# Side-chain replacements in a minibinder for a Lachnospiraceae protein

The target is a Metanogen output domain-containing protein from Lachnospiraceae, possibly a single domain of it.

Target sequence: MDEMGNWLEDLLGEISSNENQEICQGLLKKCGGHCAERNALPGMEGLKEELAGVERMEEIARIISRHTGAECVPEEDGFLLTYNRGKGCDCSIVRAGYVHSPVFCNCTLGFHQKIWSTIFERPVRVELVETFLRGGNCCSQKVFIK

Starting binder: MTKQERSKAEAMKKAKSPSLKHLVDAIFTLRVRAAKRLKESGTKEEIALQKMLADDIWTELIRLLAQ

Predicted complex (target, then binder):
């Protein structure tokens, strides 16, 4: 019996069915932000330093692609990141098989919002374009920095 | 009353709608259940995941309700 996976899916079921979706989804986004602070941002100071003072979206995208290994396409007001094509979700909780519910992708959303708002030192908007939990074949998101 | 039960009772007072009260109860109950099971038989990795997910969600719910 996978007790942790059962408890997490019970919680995600409650969140999915709750009438207060903005609140419930916001809780997951905050959780993702904490995950980013613990597990991602400590290794990204070099990226933040390389991006300091860089204003052209083409150069920003190139630097991000080099640092992350992801496909990074510049757009007018931000960039589109795509990674893990054919490889599965990057989240260790999802890879461990604890979570299957697509509502959990709000955690991924919050993760990326925290990363990029910290890197660019301002609020950013992130839109998830494709995820494995939603039946996709890659992880991709648009990040709006302008 | 335990410290955990007082925390739940305080959150219940601040949850203004039946839907929010149900959420408080569900999160608290699942968090307590998970912690008990993990204390008895959890691996280090399972305990870390419970802390990251269940405890973080409870903390943020309490923060939200305090607004």

All structures and outcomes here come from a prediction model, and no binding was measured.

## 1. L20Y

Binder L20, in helix 2, rests against target N20 and I23. With tyrosine there, predicted affinity falls steeply, and we keep the starting sequence as the working design. The model cannot place this variant reliably, so we can only suspect that the site suits leucine's shape better than a long, rigid ring.

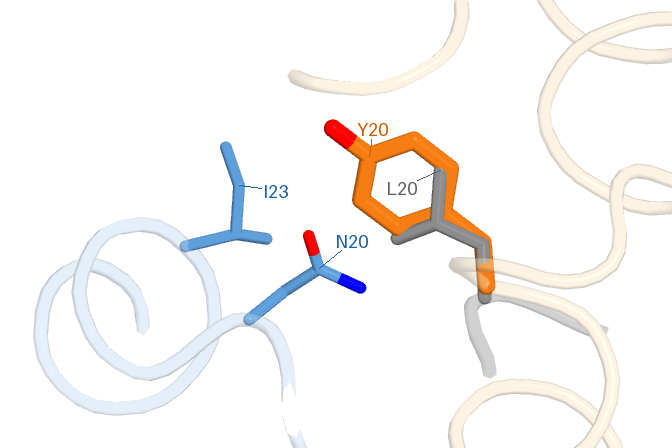
L20Y beside target N20 and I23, with the old side chain gray, the new one orange and target residues blue. The close-ups each come from a single predicted structure, whose polar contacts are dashed; some don't hold up in repeat predictions, and the text doesn't count them.

## 2. L23N+R37Y

In binder helix 2, L23 touches target C24, and R37 forms a salt bridge with target E3. The variant scores far below the working design and is dropped. Its binding geometry is too uncertain to read. Giving up a hydrophobic contact or a charge pair could each be costly, and we cannot separate the two.

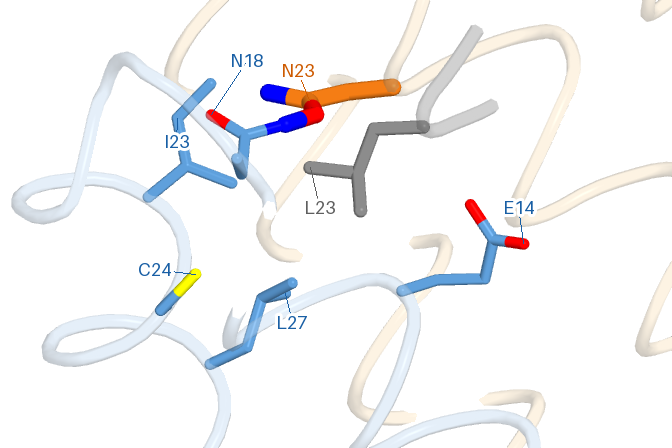
L23N among target E14, N18, I23, C24 and L27.

## 3. L49W

L49, in binder helix 3, lies against target I93 and Y98. Predicted affinity hardly moves with tryptophan, so leucine stays. The indole keeps I93 and reaches target C35 and N39, but leaves Y98, while binder H22 loses its hydrogen bond to target E14. Gains and losses may simply cancel.

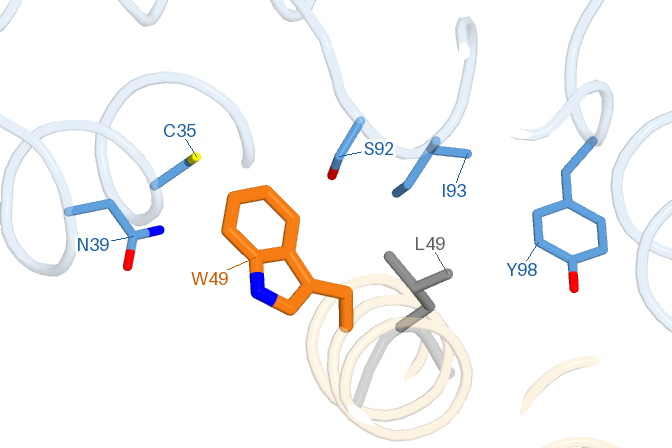
L49W with target C35, N39, I93 and Y98.

## 4. S7N+R33Q

Binder S7, in helix 1, makes no lasting contact with the target, while R33 in helix 2 leans on target W7. The pair outperforms the working design in silico and takes its place. N7 stays out of the interface, and Q33 still meets W7. Elsewhere, binder I27 and I57 gain target L11 and L27 respectively, while binder L20 lets go of target I23. The helices may seat better, though neither replacement can be credited alone.

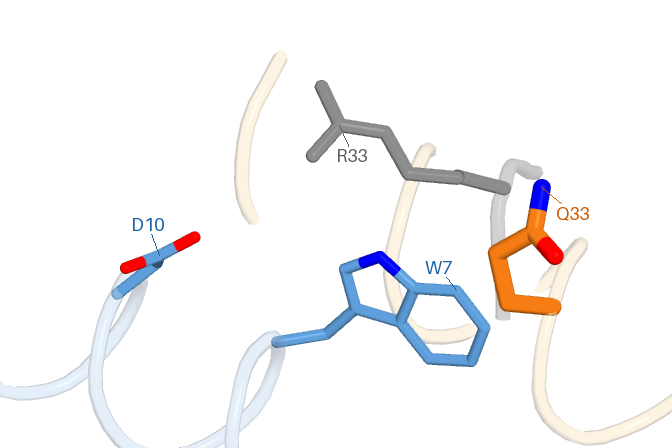
R33Q near target W7 and D10.

## 5. R31M

Binder R31 sits in helix 2 without consistently touching the target. Methionine sends predicted affinity sharply up, and this becomes the working design. M31 lies against target W7, and the binder shifts: A34 joins it on that ring, Q33 leaves, and R37 meets target E3. Binder L30 moves from target W7 and L8 to D10. A flexible, uncharged side chain probably covers the indole without the cost of burying arginine's charge.

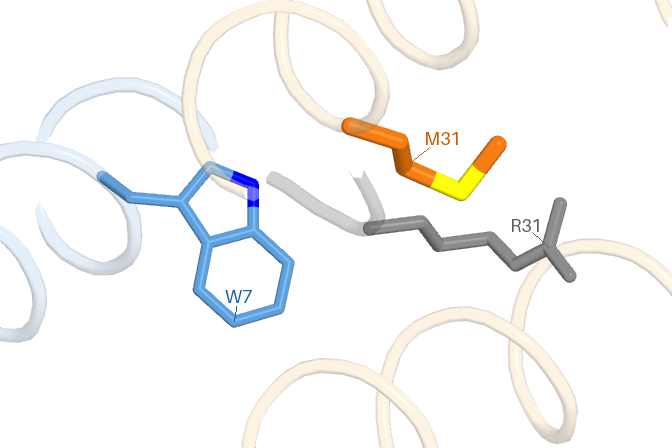
R31M next to target W7.

## 6. A54I

A54, in binder helix 3, only grazes target W7. The isoleucine variant scores below the working design and is set aside. I54 does reach W7, as does binder L30, but binder L53 loses that ring and L38 loses target E3. The added bulk seems to displace contacts that were worth more.

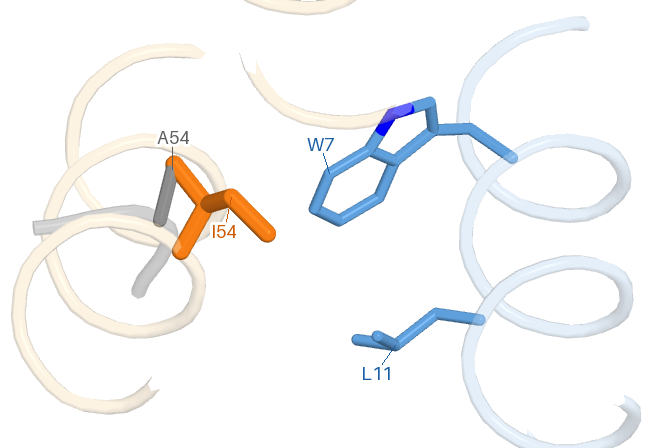
A54I with target W7 and L11.

## 7. L38A+A54S

Binder L38, in helix 2, contacts target E3, and A54 sits at the fringe of target W7. Predicted affinity falls a long way, and both replacements are discarded. Neither new residue holds on to the target. The binder shifts, with L30 and Q33 returning to W7 while H22 and A26 lose target E14. Shortening the leucine or adding a hydroxyl near the indole could be responsible.

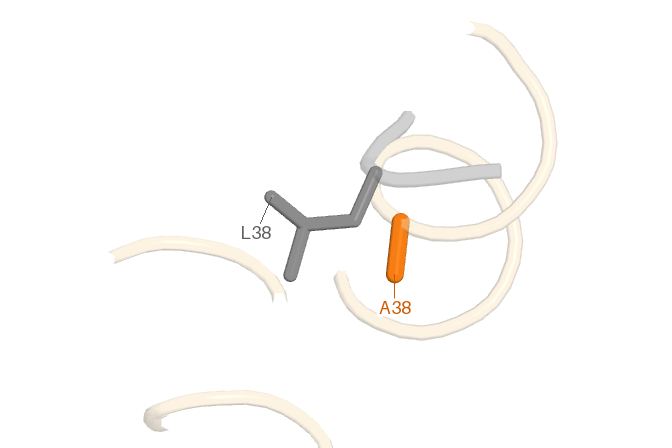
L38A, with the old binder overlaid on the new pose and no target residue near enough to draw.

## 8. E60L

E60, in binder helix 3, runs alongside target L27 and K30. Leucine scores about level with the working design and is not adopted. L60 contacts target K30, C31 and H34, and binder L53 and L64 pick up target L8 and K30 respectively. The extra nonpolar contact may only offset the loss of an acid near a lysine.

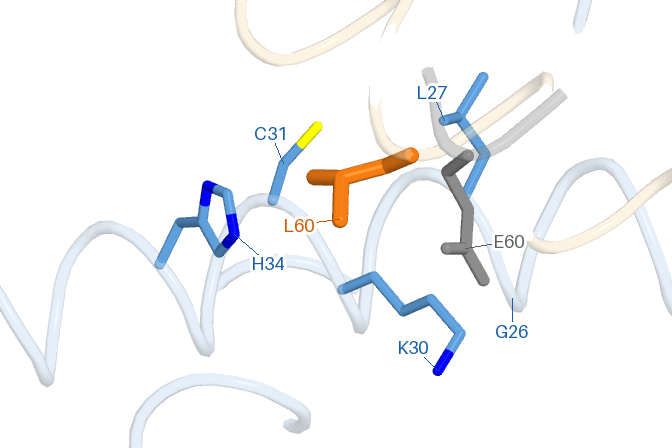
E60L among target L27, K30, C31 and H34.

## 9. L30H

Binder L30, midway along helix 2, touches target D10 and L11. Histidine underperforms in silico, so we retain leucine. H30 keeps D10 but loses L11, and binder E46 no longer hydrogen-bonds to target Y98. A polar, flat ring is probably a poorer partner for L11 than an aliphatic side chain.

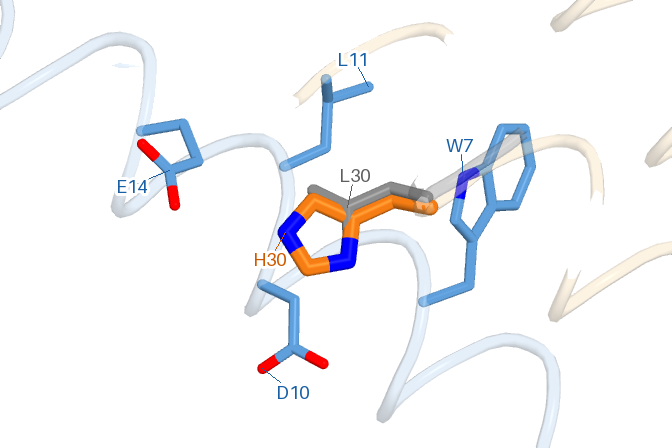
L30H with target W7, D10, L11 and E14.

## 10. L23Y+L64R

Binder L23 contacts target N18 and C24, while L64, late in helix 3, meets target I23. Together the replacements score well below the working design and are not kept. Y23 hydrogen-bonds to the backbone of target I15 and touches N18 and I23, but leaves C24. R64 merely brushes the surface. Binder S19 loses its hold on target N18, E19 and N20, suggesting that the new hydrogen bond cannot make up for a disturbed loop contact, whichever replacement causes it.

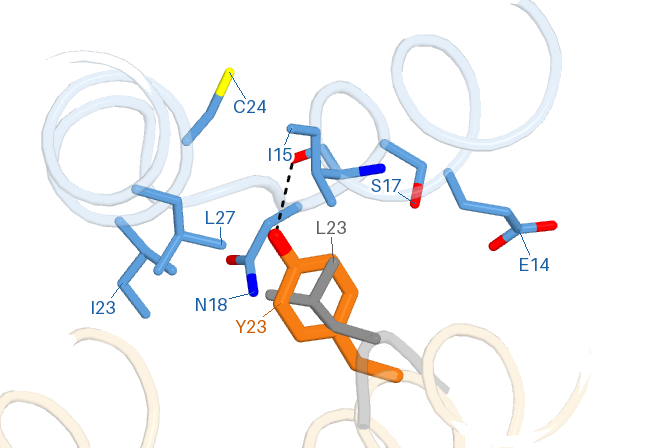
L23Y among target I15, N18, I23 and C24.

## 11. L53A

L53, in binder helix 3, nestles among target W7, C31 and I93. Alanine brings a large fall in predicted affinity, leaving the working design as it was. A53 retains only a glancing contact with W7. The likely cost is an unfilled hydrophobic pocket, since no other contacts change.

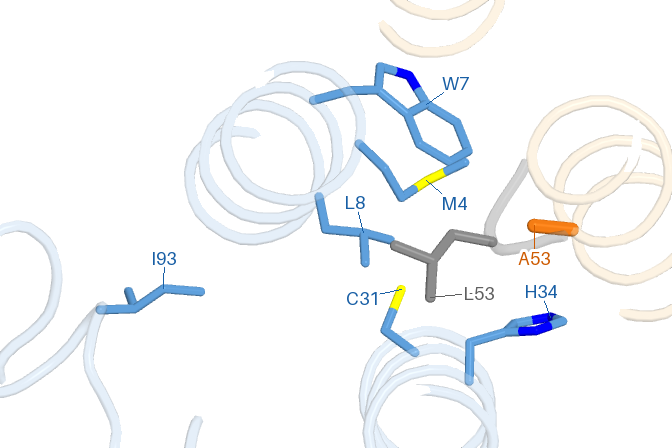
L53A with target W7, C31, I93 and their neighbors.

## 12. L20F+L53I

Binder L20 now touches target N20, and L53 occupies the pocket of target W7, C31 and I93. This variant underperforms badly in silico and goes no further. F20 adds target I23, whereas I53 keeps W7 and trades C31 and I93 for target L8. Binder I57 also loses target L27. Isoleucine branches closer to the backbone and may fit the pocket poorly, but tyrosine's result at position 20 makes the phenylalanine suspect too.

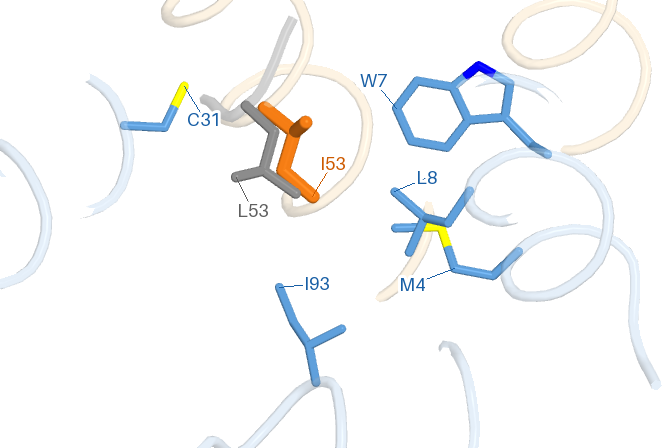
L53I among target W7, L8, C31 and I93.

## 13. L30Y

Here tyrosine replaces binder L30, the neighbor of target D10 and L11. Predicted affinity falls heavily, and leucine remains. Y30 reaches target W7, L8 and L11 and hydrogen-bonds to the backbone of target M4. The binder shifts, however, and its H22, A34 and R37 lose target E14, W7 and E3 respectively. As with histidine, a ring appears to fit less well than leucine.

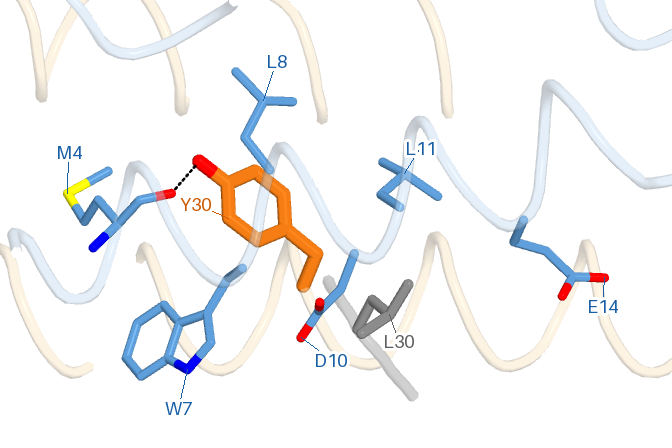
L30Y with target M4, W7, L8, D10 and L11.

## 14. A34L+E46Y

Binder A34 sits against target W7. E46, in binder helix 3, touches target M4 and hydrogen-bonds to Y98, but lies near the like-charged D2. The combination scores far below the working design and is left behind. Y46 removes that repulsion, hydrogen-bonding to D2 while touching M4 and Y98, and L34 meets M4 instead of W7. The binder shifts, and its S19 loses target E19 and N20. Crowding at position 34 is plausible, though this pair cannot establish it.

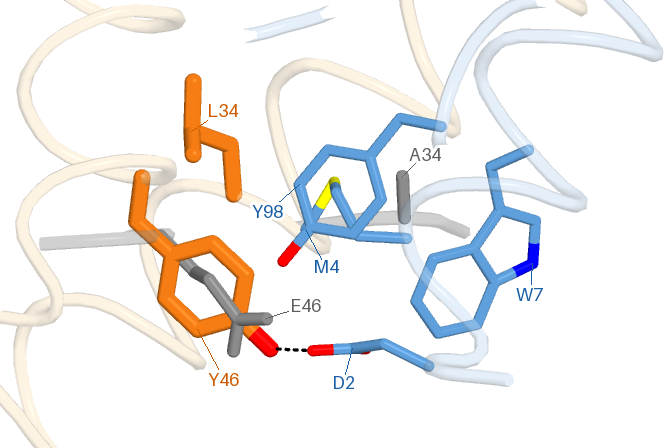
E46Y+A34L near target D2, M4, W7 and Y98.

## 15. L20P

Binder L20, which contacts target N20, becomes proline. Predicted affinity drops markedly, so the replacement is not carried forward. P20 has no stable partner on the target, binder S19 loses its backbone hydrogen bond to target N18, and binder H22 releases target E14. Proline may distort the start of helix 2. Given the aromatic variants, this site seems to prefer leucine's particular size and flexibility.

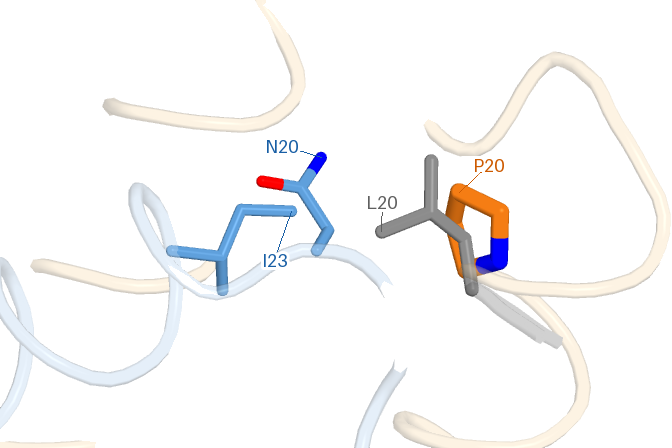
L20P beside target N20 and I23.

## 16. S17N+D56T

Binder S17, in a loop, just skims target N20. D56, in helix 3, hydrogen-bonds to target H34 and forms a salt bridge with target R38. Predicted affinity is essentially unchanged, and the working design stands. N17 gains a hydrogen bond to N20, while T56 touches target C31 and H34 but gives up both polar links. Either the effects balance or neither matters much.

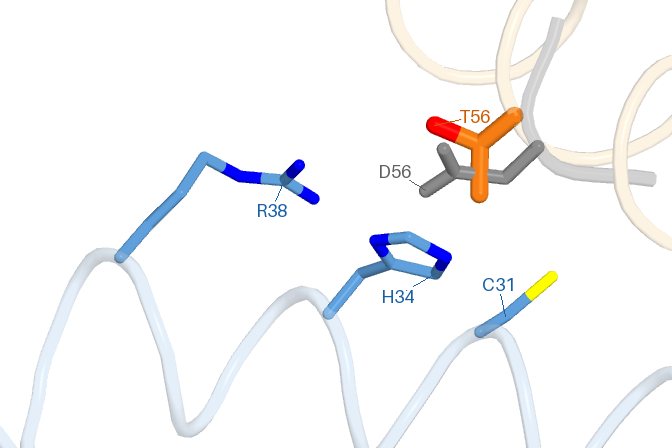
D56T with target C31, H34 and R38.

## 17. S41A

Binder S41, at the far end of helix 2, makes only slight contact with target E3. Alanine performs on a par with it in silico, and we stay with serine. A41 has no persistent target contact, so the hydroxyl was probably contributing little.

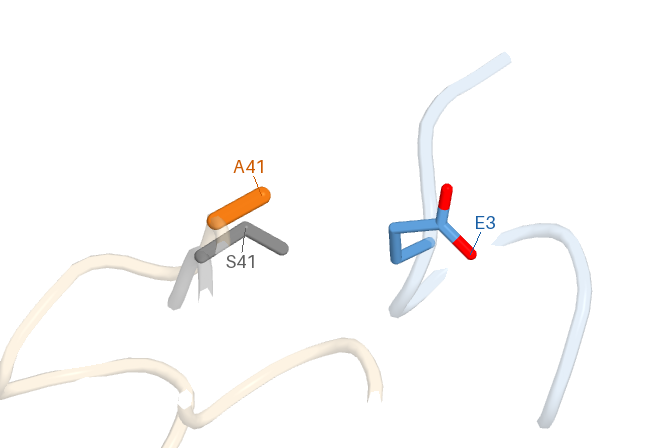
S41A near target E3.

## 18. Q4N+S41N

Binder Q4, in helix 1, has no regular partner on the target, and S41 is at the edge of target E3. The variant scores above the working design and replaces it. N4 remains out of contact, while N41 hydrogen-bonds to E3, though binder H22 loses its bond to target E14. The longer amide reaching the acid is a plausible explanation, but Q4N may also contribute.

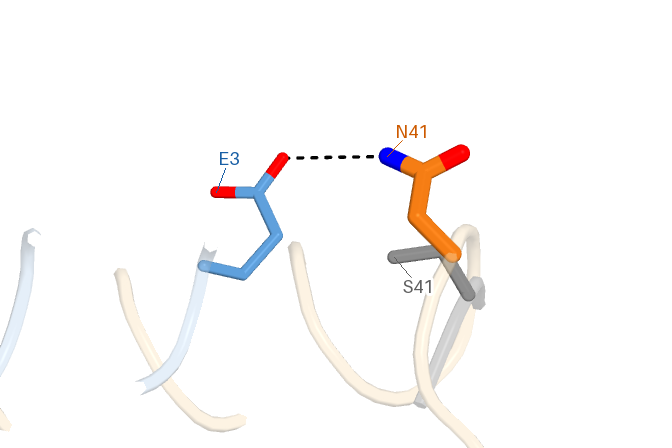
S41N next to target E3.

## What the predictions favor

The best design carries Q4N+S7N+R31M+R33Q+S41N. It scores far above the start, and its interface is predicted with confidence.

Final binder: MTKNERNKAEAMKKAKSPSLKHLVDAIFTLMVQAAKRLKENGTKEEIALQKMLADDIWTELIRLLAQ

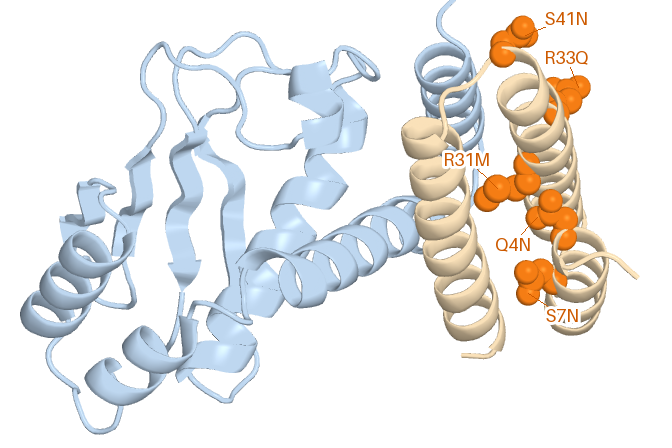
The final complex, with the target pale blue, the binder pale orange and side chains that differ from the start as orange spheres.

The predictions favor close nonpolar cover for target W7, supplied by binder M31, A34 and L53. Methionine at 31 is the clearest single gain, and leucine at 53 also reaches target I93. Binder position 54 does best as alanine. Leucine is preferred at binder position 30, against target D10 and L11, and at 20, against target N20 and I23. Binder L23 and L38 are worth keeping, although they were only replaced in pairs.

Around this core, the favored design uses polar side chains: binder S19 bonds to target N18 and N20, and binder N41 to target E3. Binder positions 49 and 60 tolerate other hydrophobic residues without predicted gain, and the salt bridge from binder D56 to target R38 appears dispensable, at least alongside S17N.

The predictions argue against rings at binder positions 20 and 30, proline at 20, shrinking 53 and enlarging 54 to isoleucine. A new local contact is a poor trade when it unseats the rest of the interface.